A lysine in a loop just past a helix stood out on the target, small ribosomal subunit protein uS9 from bacteria, because both chains of the starting antibody Fv met around it. All structures and outcomes described here were computed, and none was measured in a laboratory.

Target: MEAVGRRKTSIARVRLFAGKTTTVSINEKPLAKYFPTKELQDIVVEPLKELKLSEHFGISVKVKGGGAHSQAEAIRHGLARTLVAYDITWRKSLKHAGFLKRDPRAKERRKFGLKKARKAPQWSKR

Starting binder: VH: QVQLVQSGAEVKKPGASVKVSCKASGYSFIYNKMNWVRQATGQGLEWMGWMSPRTGNTGYAQKFQGRVTMTRNTSISTAYMELSSLRSEDTAVYYCARENFDTETGTIYAMDVWGQGTTVTVSS VL: QSVLTQPPSVSAAPGQKVTISCSGSSSILGKYPVYWYQQLPGTAPKLLIYSDDQRPSGIPDRFSGSKSGTSATLGITGLQTGDEADYYCGTYVSSRNYGYVFGGGTKLTVL

HC and LC mark the binder's heavy and light chains, each numbered sequentially; residues without a prefix belong to the target. The incumbent is the best design at the time of each trial.

Trial 1 made the change HC R54L in CDR-H2, where the arginine lay against E46 in a salt bridge, close to the like-charged R76. When introduced into this binder, the change was predicted to impair binding. No reliable pose emerged. Losing the salt bridge probably outweighed any relief from repulsion.

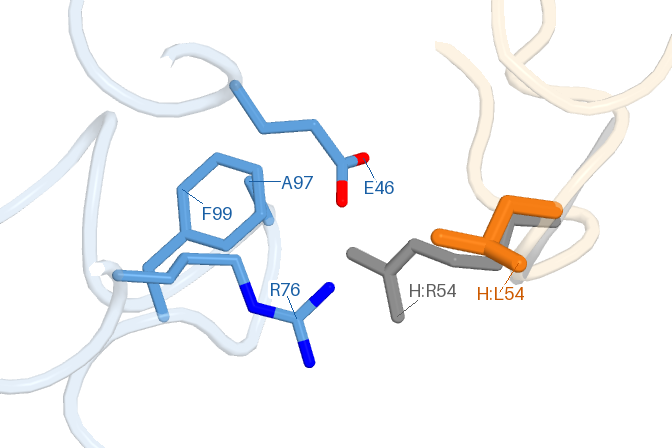
HC R54L laid onto the earlier pose near E46, R76, A97 and F99, with the old side chain gray, the new one orange and target residues blue. The close-ups each come from a single predicted structure, whose polar contacts are dashed; some don't hold up in repeat predictions, and the text doesn't count them.

Trial 2 tried HC R54T, replacing the same partner of E46 with a small polar residue. Carrying it, the binder formed a weaker predicted interaction than the incumbent, and its placement was uncertain. The two substitutions suggested a need for arginine's charge or reach.

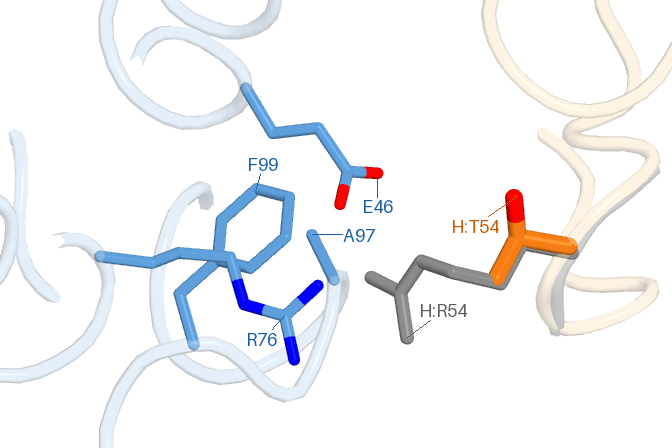
HC R54T laid onto the earlier pose near E46, R76, A97 and F99.

Trial 3 introduced HC T103V in CDR-H3, where threonine only grazed T22 and V45. With this change, the modelled association seemed to improve greatly, and the variant became the incumbent. Valine packed against V24, plausibly because exchanging a hydroxyl for a methyl suited that nonpolar surface. The pose also shifted: HC E104 reached A32, HC Y109 hydrogen-bonded to the L48 backbone, and HC K33 traded its E50 salt bridge for a bond to the K49 backbone. LC K31 lost its hydrogen bond to S54.

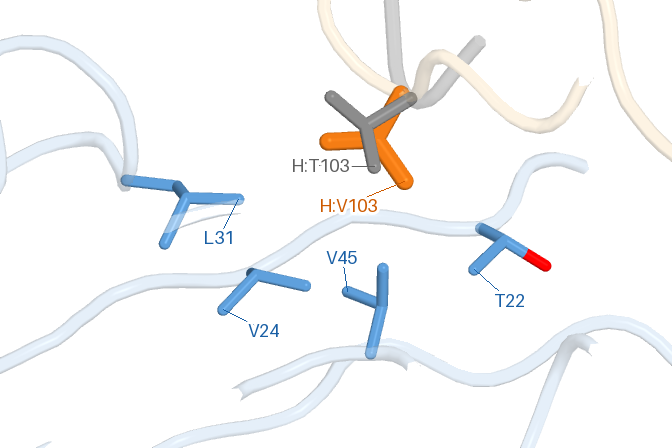
HC T103V with T22, V24, L31 and V45.

Trial 4 combined HC K33P in CDR-H1 with LC Y98R in CDR-L3. The lysine had hydrogen-bonded to the backbones of K49 and E50, while the tyrosine lay against L51 and K52. Introduced together, the changes were predicted to impair binding severely. In a shifted pose, arginine paired with E50, but proline made no lasting contact and HC N32 lost its bond to K49. Proline cannot donate hydrogen bonds, a possible cause, although neither change was isolated.

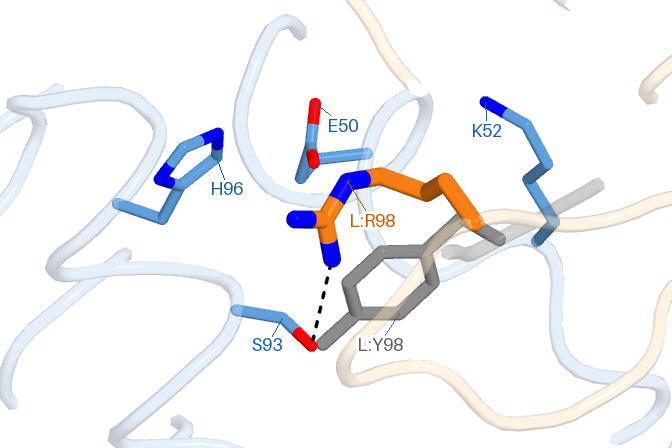
LC Y98R near E50, K52, S93 and H96, with the old binder laid onto the new pose.

Trial 5 paired HC E99I with HC T105E in CDR-H3. The original glutamate formed a salt bridge with K52; the threonine had no consistent partner. Carrying both changes, the binder formed a far weaker predicted interaction than the incumbent. No dependable pose was found. Removing the charge opposite K52 was a likely cost, though HC T105E may have contributed.

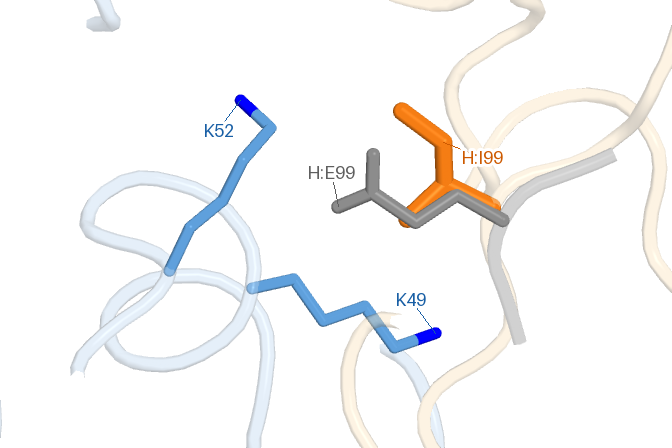
HC E99I with K49 and K52.

Trial 6 reversed a charge with HC K33E, at the lysine that bonded to the K49 and E50 backbones. With this change, the modelled association seemed to deteriorate sharply, leaving no trustworthy pose. Glutamate cannot donate hydrogen bonds to backbone carbonyls, and E50 probably repelled it.

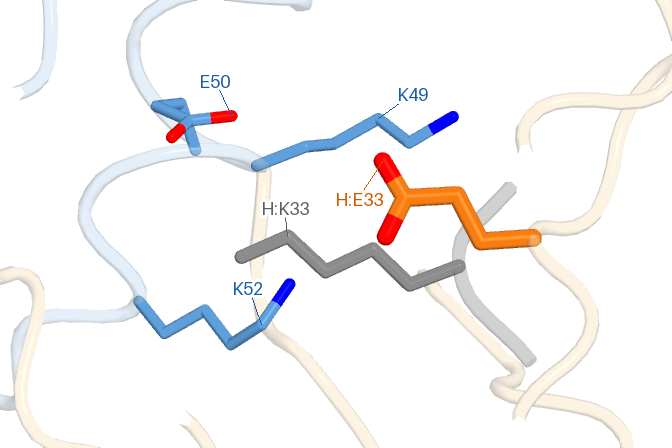
HC K33E with K49, E50 and K52.

Trial 7 placed LC S94R in CDR-L3, where serine had no persistent contact. Once introduced, the change was predicted to improve binding, and it was carried forward. Arginine hydrogen-bonded to the L51 backbone and rested against K52 and L53. Its length apparently brought a donor to a loop that serine could not reach.

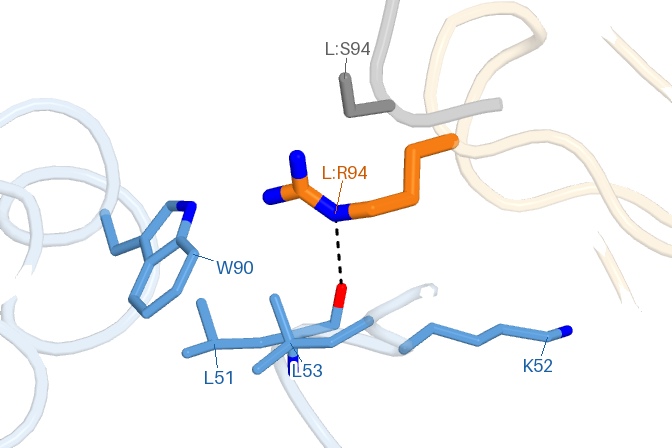
LC S94R with L51, K52, L53 and W90.

Trial 8 tested HC D102Y at a CDR-H3 aspartate that formed a salt bridge with K38. Carrying tyrosine, the binder had a much weaker computed interaction than the incumbent. The ring found no stable partner, and neighboring HC V103 and HC E104 lost their packing against V24 and A32. The salt bridge may have held this whole stretch in place.

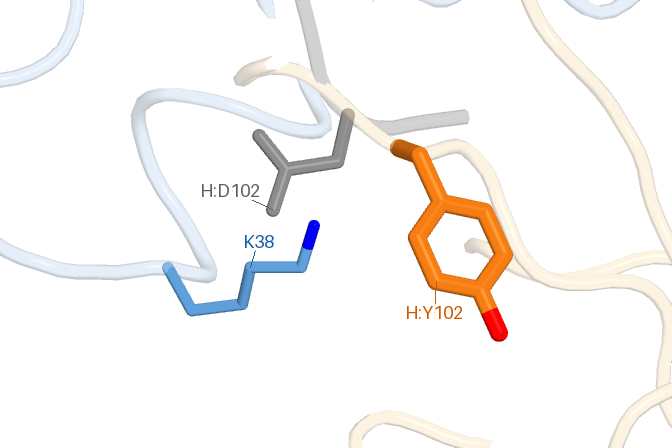
HC D102Y with K38.

Trial 9 made the change HC V103A, shortening the side chain that touched V24 and L31. With alanine, the predicted association seemed to deteriorate. Only a glancing contact with L31 remained. Taken with the earlier threonine, this suggested that the patch favored both valine's bulk and its nonpolar character.

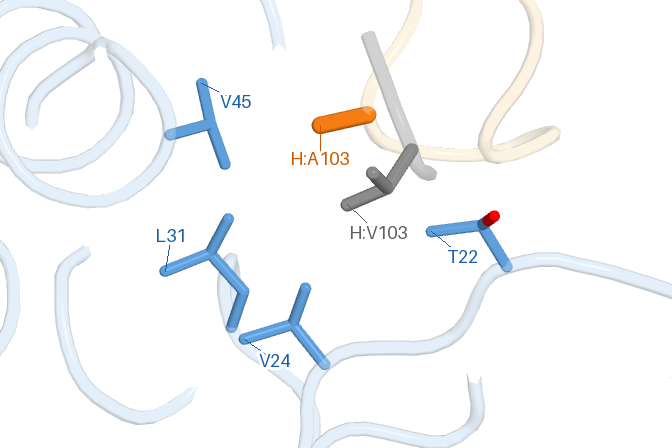
HC V103A with T22, V24, L31 and V45.

Trial 10 joined HC N32Q in CDR-H1 with HC Y109E in CDR-H3. Asparagine had hydrogen-bonded to K49; tyrosine had bonded to the L48 and L53 backbones and lain against L48, K49 and K52. When introduced together, the changes were predicted to impair binding greatly. Glutamine kept the K49 bond, but glutamate merely brushed K52, and LC R94 lost contact with L53. Loss of the ring seemed the likelier cause, though the effects were not separated.

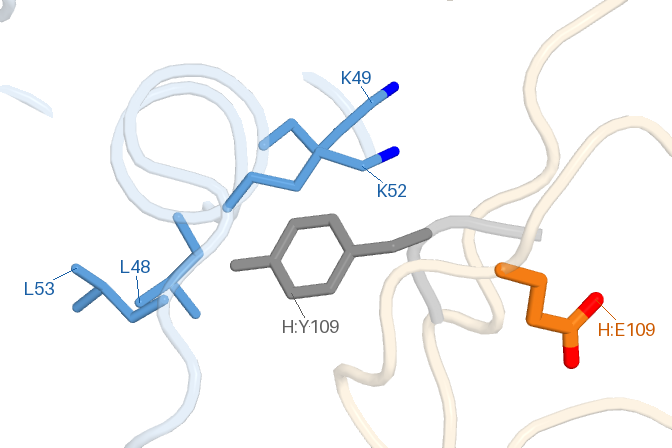
HC Y109E with L48, K49, K52 and L53.

Trial 11 combined HC E99Q and HC F101I in CDR-H3, where glutamate paired with K52 and phenylalanine covered V45, L48 and K49. Carrying both, the binder formed a far weaker modelled interaction than the incumbent and could not be placed with confidence. The lost charge, the lost aromatic surface, or both could have been responsible.

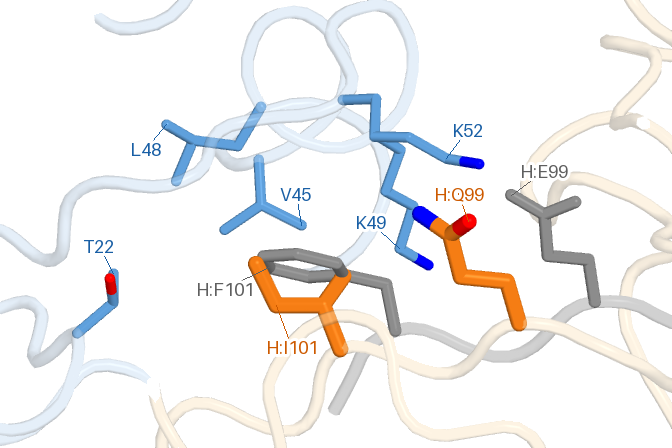
HC F101I and HC E99Q with T22, V45, L48, K49 and K52.

Trial 12 paired HC W50Y in CDR-H2 with LC Y98R. The tryptophan had no regular contact in the incumbent, whereas LC Y98 packed against L51 and K52 and hydrogen-bonded to K52 and S93. With these changes, the predicted association seemed to improve, and both were kept. HC Y50 likewise lacked a steady partner. Arginine preserved the K52 and S93 bonds and added others to the E50 and L51 backbones. Its extra donors offered a plausible explanation, but neither change could be credited alone. Its different behavior alongside HC K33P suggested that context mattered.

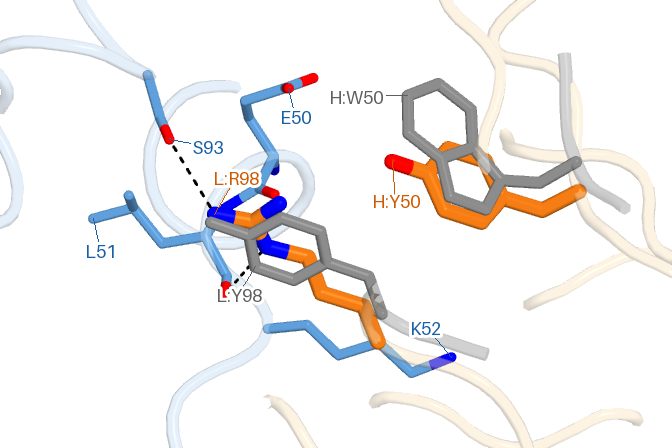
LC Y98R and HC W50Y with E50, L51, K52 and S93.

Trial 13 tried LC R94Y, replacing the arginine that bonded to the L51 backbone and touched K52 and L53. When introduced, the change was predicted to impair binding. Tyrosine settled against L51 and W90 without the backbone bond, and LC Y100 lost its hydrogen bond to K52. The new packing apparently did not repay those polar losses.

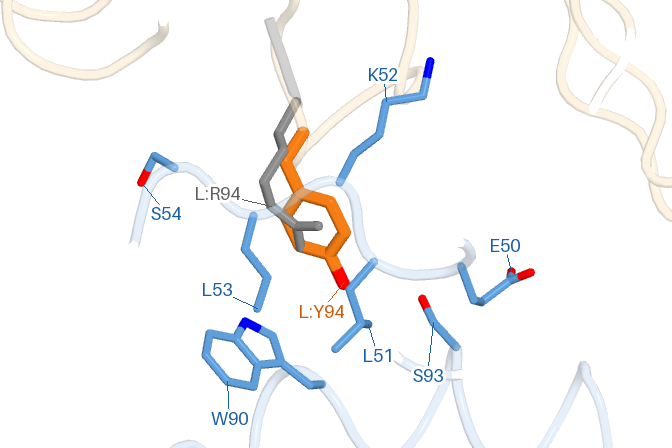
LC R94Y with nearby residues including L51, K52, L53 and W90.

Trial 14 introduced LC Y32Q in CDR-L1, where tyrosine rested on S54. Carrying glutamine, the binder formed a weaker computed interaction than the incumbent. The new side chain scarcely reached S54, LC K31 also lost its packing there, and LC Y100 lost its K52 hydrogen bond. The broad ring may have supported this edge of the interface.

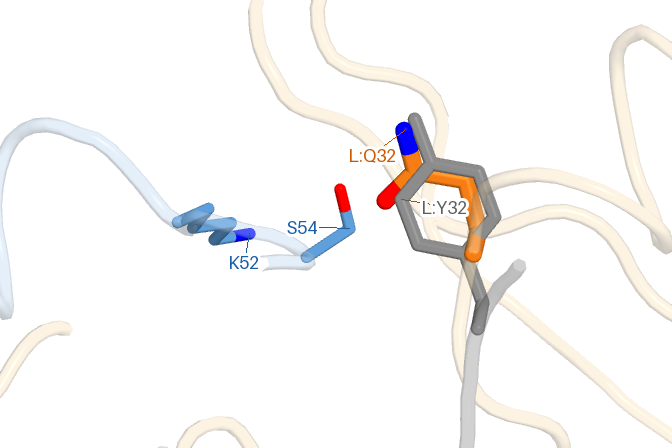
LC Y32Q with K52 and S54.

Trial 15 tested HC Y109I, at the tyrosine that touched L48 and K52 and bonded to the L48 and L53 backbones. With isoleucine, the modelled association seemed to deteriorate. It made no sustained contact, and packing against V24 and A32 disappeared elsewhere. A nonpolar side chain apparently could not substitute for the ring's reach and its hydroxyl.

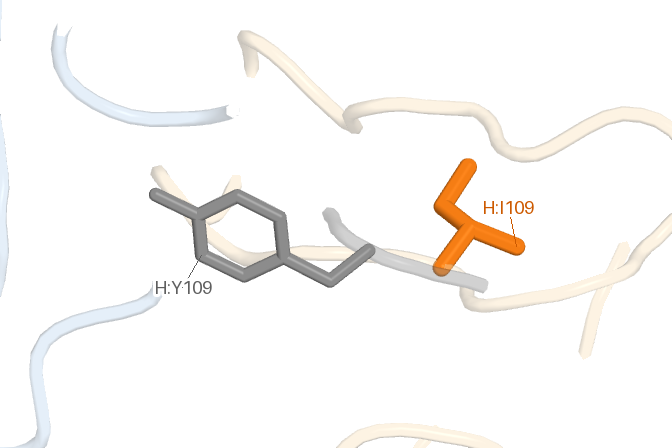
HC Y109I, with the old binder laid onto the new pose and no target residue near enough to draw.

Trial 16 combined HC N32G with HC E99I, at the asparagine bonded to K49 and the glutamate paired with K52. Introduced together, the changes were predicted to impair binding severely, and no credible pose resulted. Every variant lacking HC E99 had fared this way, which implicated its salt bridge, although each carried a second change.

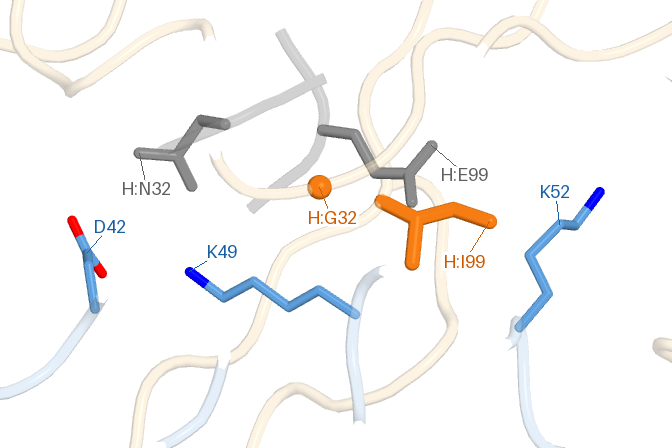
HC E99I and HC N32G with D42, K49 and K52.

The best design was the incumbent from trial 12, carrying HC W50Y, HC T103V, LC S94R and LC Y98R. Its predicted binding was far better than that of the start, and its interface was modelled with confidence.

Final binder: VH: QVQLVQSGAEVKKPGASVKVSCKASGYSFIYNKMNWVRQATGQGLEWMGYMSPRTGNTGYAQKFQGRVTMTRNTSISTAYMELSSLRSEDTAVYYCARENFDVETGTIYAMDVWGQGTTVTVSS VL: QSVLTQPPSVSAAPGQKVTISCSGSSSILGKYPVYWYQQLPGTAPKLLIYSDDQRPSGIPDRFSGSKSGTSATLGITGLQTGDEADYYCGTYVRSRNRGYVFGGGTKLTVL

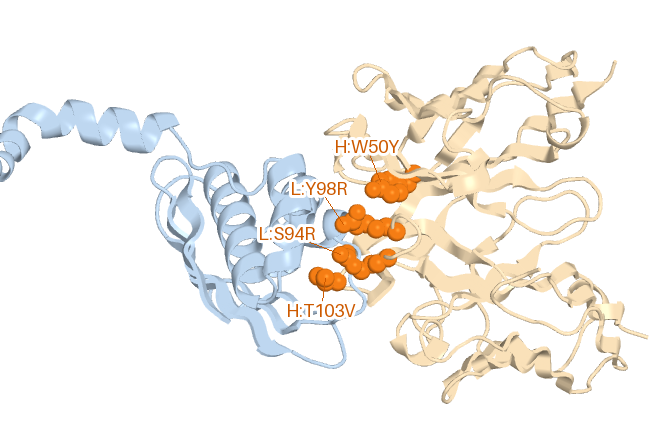
The whole final complex, with the target pale blue, the binder pale orange and side chains that differ from the start as orange spheres.

Overall, the predictions favored a binder that surrounded K52 and supplied hydrogen bonds to the target backbone from L48 to L53. Long donors suited this role: lysine at HC 33, tyrosine at HC 109 and arginine at LC 94 and, less certainly, LC 98. Opposite charges were preferred where HC R54 met E46, HC D102 met K38 and, judging from paired changes, HC E99 met K52. Valine at HC 103 fitted V24 and L31, while aromatic rings at HC 31 and HC 101 covered the helical surface and another at LC 32 covered S54. The predictions disfavored removing those charges, placing an acid beside E50, shrinking the valine, or exchanging the contacting rings for smaller side chains.